A tyrosine on a strand, with acidic side chains nearby and a helical patch alongside, marked the binding site on the target, a bacterial galactosyldiacylglycerol synthase (possibly a single domain of it). The binder was a helical miniprotein of 82 residues. Every structure and change in binding described here was predicted, and none was measured.

Target sequence: MPIHLTDLADGREIGTLTDEQFAFLADRLESEDADDDDYYLNKETLDTFEQQGADPHVVALLRTAMANRAEMDIRWQRVEEDLTAHQA

Starting binder: NNWLMLSRRKKRIARRFDRLKDYLLRLQRRYGDLAVHRVMHLARKYRRKLVSGEISDEEAERQIRIIQEKIEALEEKFRRRQ

Backbone model:
């Protein structure tokens, strides 16, 4: 049920999002040719999310993860309660 | 695989993706439109796929042409706003 985010540069966990919080990002970051489990983010994009009403907790989480960098690539993974999901 | 182990052709193609992303960042800063960001994501995604070997050099070059077409469409969109 939670969506785990990790930083692709070092594999460090960024945090977790609810399905609703993640949907906000996915709806805005999706392209017709992109259905992978990663996203590119930069400071300008986080500013846009904030202006569009993203959950302040999500924006703060992503800004903290990005720290001093201008950009980062992240990976997402849904963690669900089923017989096979915990293997990841 | 690390950068030093890649062929000259792969390195050249990866740098083309980087130049496209840098240009797109300038457009994003100027116009603030998420359509620009979505194209930047494609450039970063296919660069990673090329370096990891998930796609061929030929497929990566095809994706560069697609991204260039999307950039042209963005430029026309922004011209019409003026």
């Amino acid at each position: 049920m939670p969506i785990h985010l990790t930083d692709l540069a070092d594999g460090r966990e960024i945090g977790t999002l609810t399905d609703e919080q993640f949907a906000f990002l996915a709806d805005r970051l999706e392209s017709e040719d992109a259905d992978d489990d990663d996203y590119y983010l930069n400071k300008e994009t986080l500013d846009t999310f904030e202006q569009q009403g993203a959950d302040p907790h999500v924006v703060a989480l992503l800004r903290t993860a990005m720290a001093n960098r201008a950009e980062m690539d992240i990976r997402w993974q849904r963690v669900e309660e089923d017989l096979t999901a915990h293997q990841a | 695989n690390n950068w030093l182990m890649l062929s000259r052709r792969k390195k050249r193609i990866a740098r083309r993706f980087d130049r496209l992303k840098d240009y797109l960042l300038r457009l994003q800063r100027r116009y603030g439109d998420l359509a620009v960001h979505r194209v930047m994501h494609l450039a970063r995604k296919y660069r990673r796929k090329l370096v990891s070997g998930e796609i061929s050099d030929e497929e990566a070059e095809r994706q560069i042409r697609i991204i260039q077409e999307k950039i042209e469409a963005l430029e026309e969109k922004f011209r019409r706003r003026q």

That tyrosine, target Y40, lay against H37, M40 and R44 on the binder's second helix. Further along that helix, basic side chains faced target D36, D38 and D73, while the binder's first helix reached target N42, E44, T45 and E71. Below, residues belong to the binder unless marked as the target's.

## Round 1: K21V

K21V underperformed the starting design in silico. The lysine, on the first helix, had formed a salt bridge with target E71, and with valine the binder could not be placed reliably. A short, uncharged side chain cannot make that pairing, which probably explained the decline.

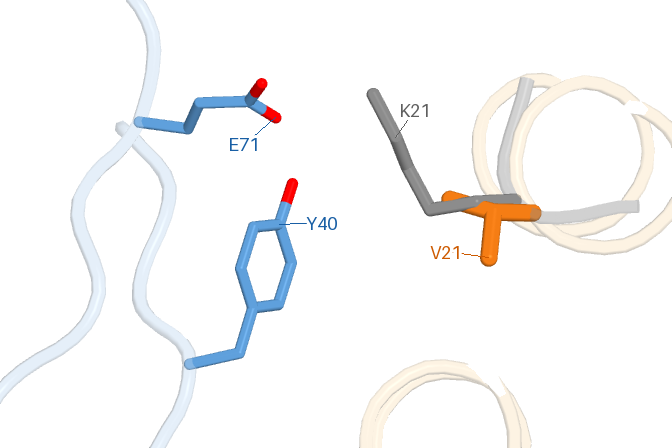
K21V beside target Y40 and E71, with the old side chain in gray, the new one in orange and target residues in blue. Each close-up shows one of several predicted models, with close polar atoms joined by dashes; the text follows the consensus of the predictions, so the two can differ.

## Round 2: R44K

Predicted affinity decreased with R44K. The arginine had rested on target Y40 and paired with target D73, whereas the variant had no dependable binding mode. Since lysine kept the charge, the reach and flat guanidinium group of arginine seemed to matter.

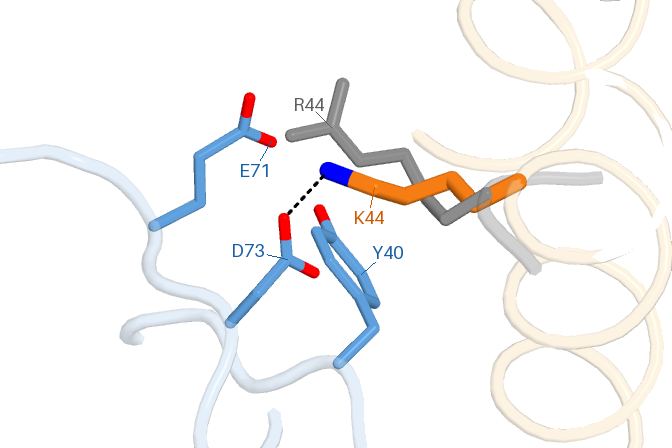
R44K with target Y40, E71 and D73.

## Round 3: Y46F

Y46F left predicted affinity about the same, and the starting design remained the running best. This second-helix tyrosine had only grazed target D33, and phenylalanine made no lasting contact, so the hydroxyl appeared to contribute little.

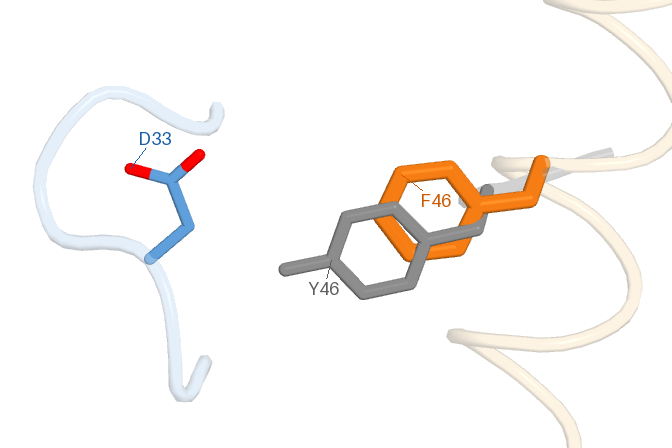
Y46F near target D33.

## Round 4: H37N

H37N outperformed the starting design in silico and became the running best. Histidine had pressed against target L29, Y40 and T45, with hydrogen bonds to target T45 and the backbone of target Y40. Asparagine kept only the bond to target T45.

Elsewhere, L34 gained packing against target T45 and F49, and H41 gained a hydrogen bond to target D38, although R48 stopped packing against that aspartate. The smaller polar residue may have let its neighbors settle more favorably.

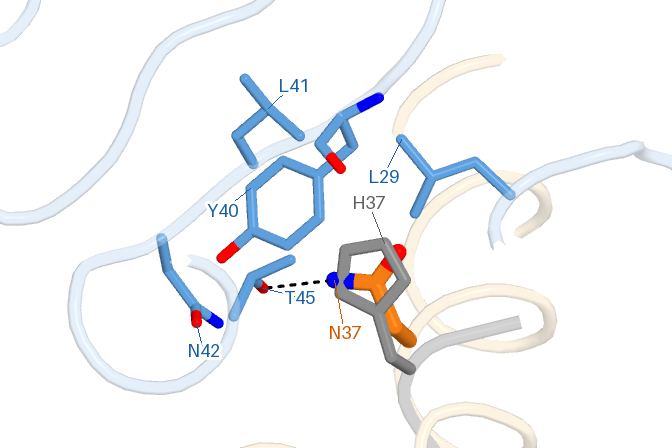
H37N among target L29, Y40, L41, N42 and T45.

## Round 5: L34E

With L34E, predicted affinity decreased sharply. Leucine, near the start of the second helix, had nestled among target R28, T45, T48 and F49, and no credible complex emerged with glutamate. Burying a charge against this largely nonpolar patch was probably costly, even with an arginine nearby.

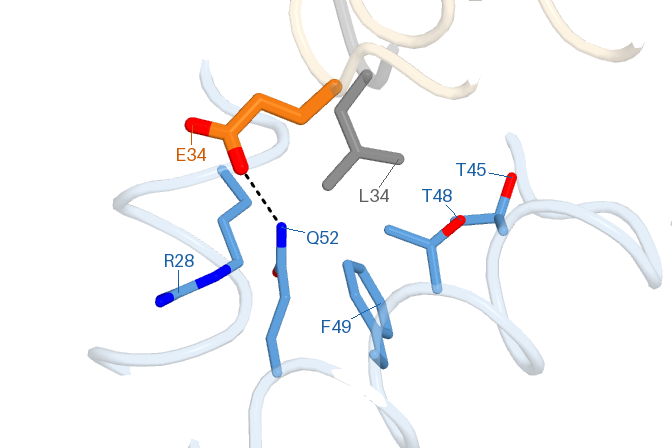
L34E with target R28, T45, T48, F49 and Q52.

## Round 6: R48E

R48E underperformed the running best in silico by a wide margin. Salt bridges from the second helix to target D38 and D73 gave way to a carboxylate close to target D73, so attraction likely became repulsion. H41 also lost contact with target Y39. New packing of N37 against target L29 and R44 against target D73 did not compensate.

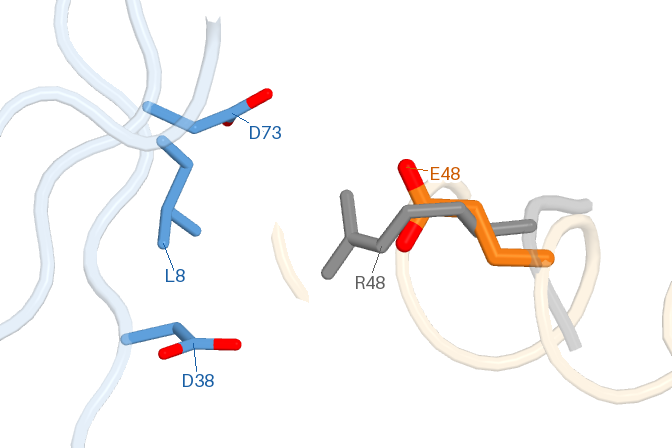
R48E with target L8, D38 and D73.

## Round 7: Q28S/L34N/N37L/H41F

Q28S/L34N/N37L/H41F brought a large decrease in predicted affinity, and the binder's placement became uncertain. Previously, Q28 had hydrogen-bonded to target N42 and T45, N37 to target T45 and H41 to target D38, while L34 filled the helical patch. The edits made that leucine polar and shortened or removed the hydrogen-bonding groups, but their separate effects could not be told apart here.

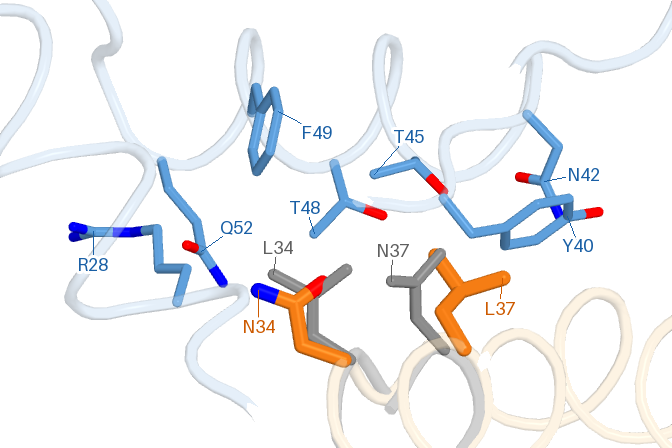
L34N and N37L, overlaid on the earlier design's pose, with target residues including R28, Y40, T45 and F49.

## Round 8: G32D/L34Q/K45E/R48N

In silico, G32D/L34Q/K45E/R48N greatly underperformed the running best and gave no trustworthy pose. G32, in a loop, had just brushed target T48, beside the patch occupied by L34. K45 had paired with target D36, and R48 with target D38 and D73. Both lost nonpolar packing and a more negative charge against an acidic surface were plausible causes.

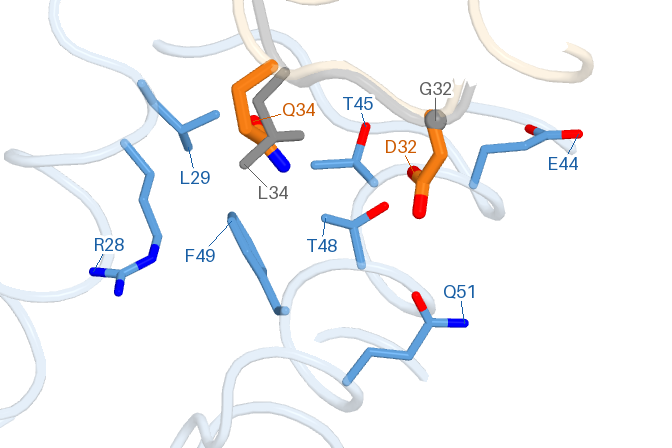
L34Q and G32D, overlaid on the earlier design's pose, with target residues including R28, E44, T48 and F49.

## Round 9: R38K

R38K performed on a par with the running best in silico and was not kept. On the second helix, arginine had donated a hydrogen bond to the backbone of target R28. Lysine instead reached the backbone of target E30 and lay against target L29, apparently an even trade.

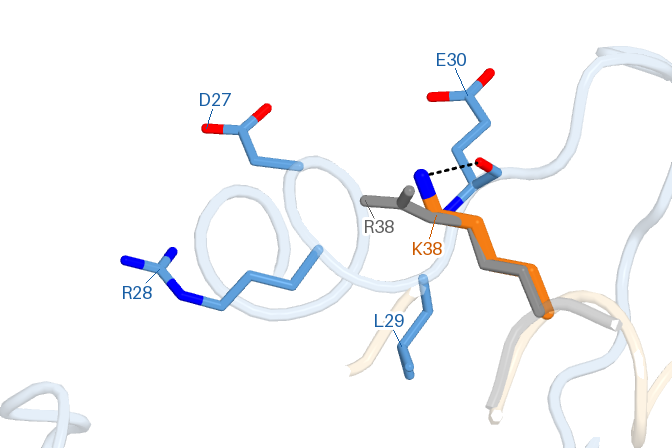
R38K alongside target D27, R28, L29 and E30.

## Round 10: Q28S

On its own, Q28S decreased predicted affinity. Serine kept the hydrogen bond from the first helix to target N42, but lost glutamine's bond to target T45 and its packing against target E44. The salt bridge between K21 and target E71 also disappeared, though N37 gained contact with target Y40. Serine was probably too short to span the same partners.

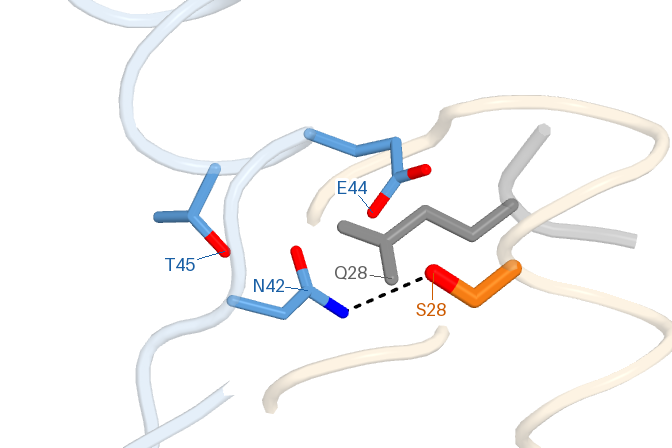
Q28S with target N42, E44 and T45.

## Round 11: H41G

Predicted affinity held roughly steady with H41G, so the running best retained histidine. That side chain had touched target D38, Y39 and Y40 and hydrogen-bonded to the aspartate, while glycine scarcely reached target Y40. New packing of K21 against target Y40 and N37 against target T45 may have offset the loss, or histidine may have contributed less than its contacts suggested.

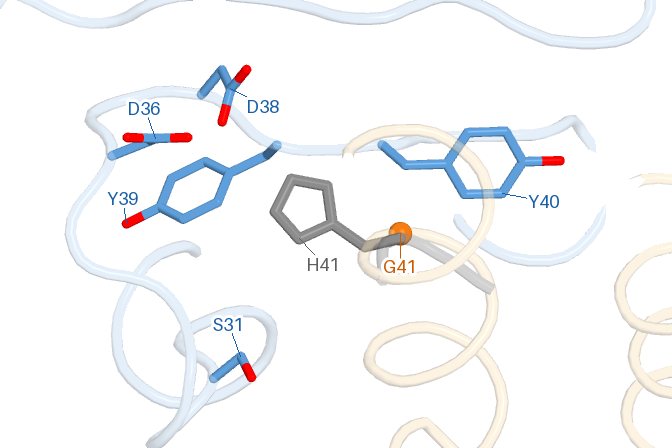
H41G with target S31, D36, D38, Y39 and Y40.

## Round 12: H41E

H41E underperformed the running best in silico. Glutamate still lay against target D38 and Y40, but put a negative charge near target D36. R38 lost its bond to the backbone of target R28, while N37 picked up contact with target L29. Because glycine had been tolerated, repulsion was a likelier cause than the missing ring.

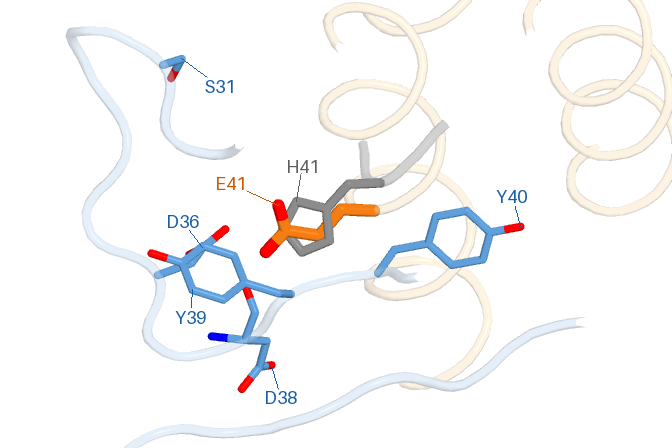
H41E with target S31, D36, D38, Y39 and Y40.

## Round 13: Q28N

Q28N led to a decrease in predicted affinity. One methylene shorter than glutamine, asparagine only skimmed target N42 and E44 and made none of the old hydrogen bonds. N37 gained contacts with target Y40 and N42, but L34 lost its packing against target F49. As with serine, the result pointed to a need for glutamine's length.

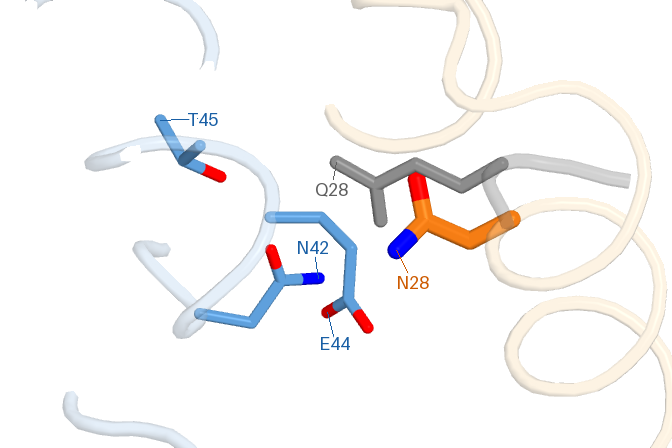
Q28N with target N42, E44 and T45.

## Round 14: L34Q

Predicted affinity decreased steeply with L34Q alone. Where leucine had fitted against target R28, T45, T48 and F49, glutamine left the binder without a well-defined position. A neutral amide thus fared much like glutamate, suggesting that the patch needed a nonpolar side chain and that charge was not the whole problem.

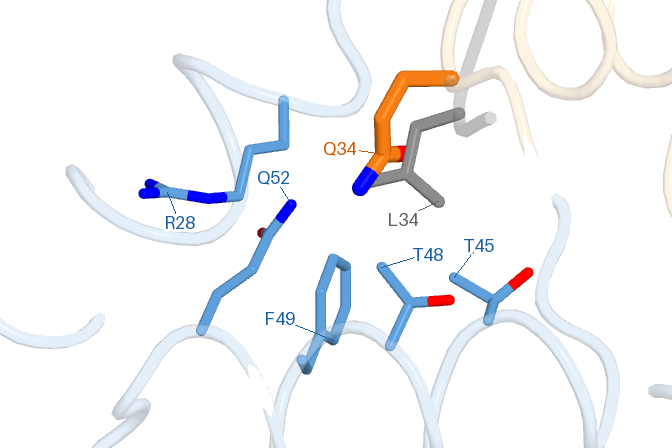
L34Q with target R28, T45, T48, F49 and Q52.

## Round 15: M40Q

M40Q increased predicted affinity and joined H37N in the running best. Methionine and glutamine both rested on target Y40, and N37 gained packing against target L29. An amide may have suited the polar surroundings of the tyrosine better, but the contacts changed too little to explain the gain clearly.

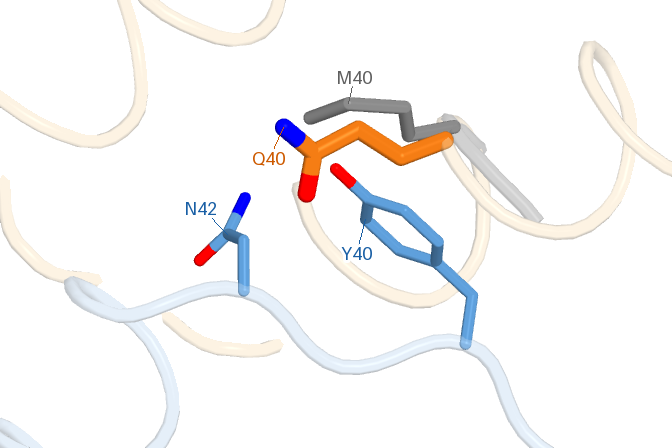
M40Q beside target Y40 and N42.

## Round 16: L25I/Q28E/Q40E/R44K

L25I/Q28E/Q40E/R44K heavily underperformed the new running best in silico, with no reliable docking arrangement. L25, on the first helix, had lightly touched target N42 and E44, next to the hydrogen bonds of Q28. Q40 and R44 had both lain on target Y40, with R44 also pairing with target E71 and D73. R44K had already been unfavorable alone, and new carboxylates facing an acidic target may have added to the cost.

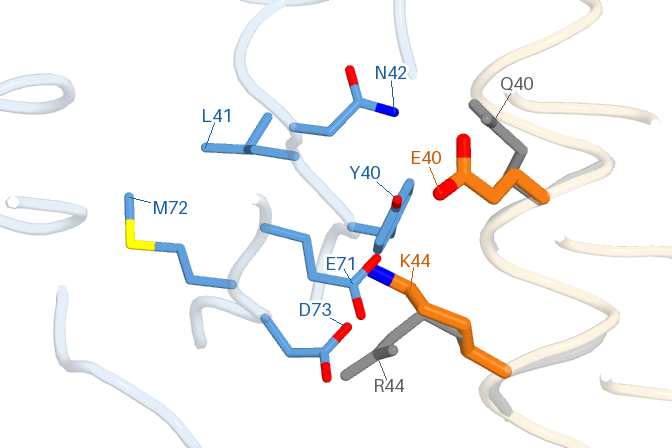
R44K and Q40E, overlaid on the earlier design's pose, with target residues including Y40, N42, E71 and D73.

## Round 17: K21Y/L25A/L34V/Q40N

With K21Y/L25A/L34V/Q40N, predicted affinity decreased greatly and no convincing complex was found. The edits removed the charge that paired with target E71 and shortened the side chains facing target E44, the helical patch and target Y40. Valine may have been too small to replace L34, but no variant tested that edit alone.

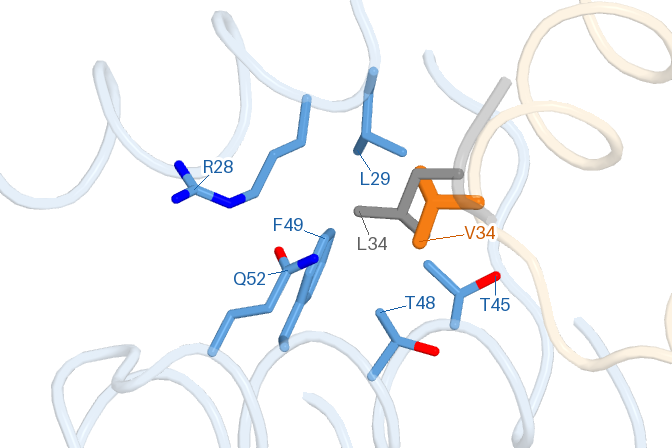
L34V with target R28, L29, T45, T48, F49 and Q52.

## Round 18: N1S/K10E/R26T/Q68R

N1S/K10E/R26T/Q68R outperformed the running best in silico and was kept. Position 1 lay at the chain's start, 10 and 26 on the first helix and 68 on the third, and none made a persistent target contact before or after.

At the interface, K21 gained packing against target Y40 and E71, H41 gained a hydrogen bond to the backbone of target D38, and R44 lost its contacts with target E71. An indirect effect on the binder's fold or charge distribution was possible, but the contacts did not establish a cause or single out an edit.

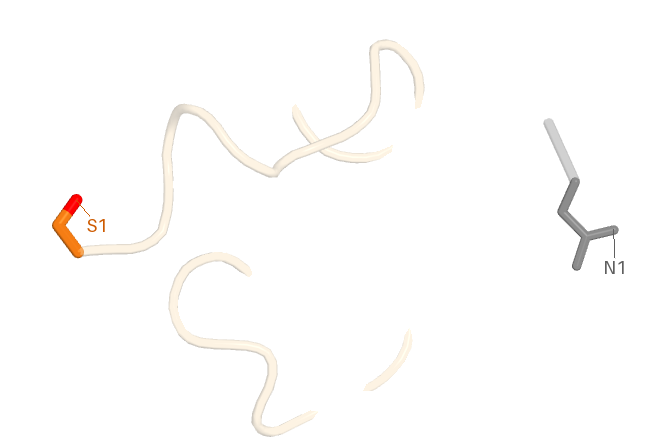
N1S, with the old binder overlaid on the new pose and no target residue near enough to be drawn.

## What the predictions favored

The best design overall carried N1S/K10E/R26T/H37N/M40Q/Q68R. It far outperformed the starting design in silico, and its interface was predicted with confidence.

Final binder: SNWLMLSRREKRIARRFDRLKDYLLTLQRRYGDLAVNRVQHLARKYRRKLVSGEISDEEAERQIRIIREKIEALEEKFRRRQ

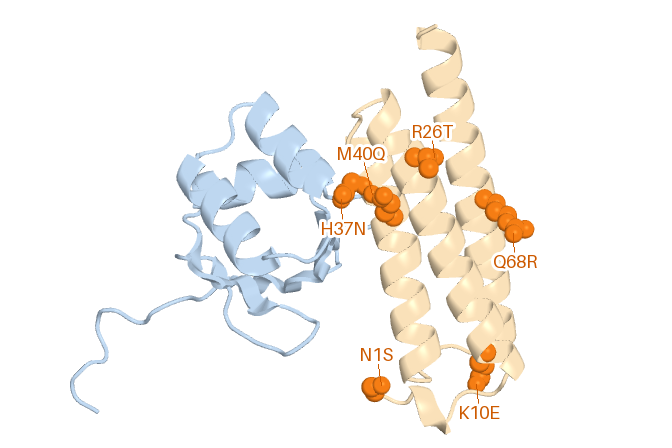
The whole final complex, with the target in pale blue, the binder in pale orange and side chains that differ from the start as orange spheres.

The predictions favored a leucine at binder position 34, seated among target R28, T45, T48 and F49, together with positive side chains facing the target's acids. These were K21 at target E71, R48 at target D38 and D73, and arginine in preference to lysine at position 44, against target Y40 and D73. K45 paired with target D36 but was never tested alone.

Between those anchors, the predictions favored neutral amides of suitable length: glutamine at 28 to reach target N42 and T45, asparagine at 37 to bond with target T45, and glutamine at 40 against target Y40. There was more freedom at 38, 41 and 46, which tolerated lysine, glycine and phenylalanine respectively. The changes to avoid were a polar residue at 34, a shorter side chain at 28, loss of the lysine at 21, and a negative charge at 41 or 48 beside the target's aspartates.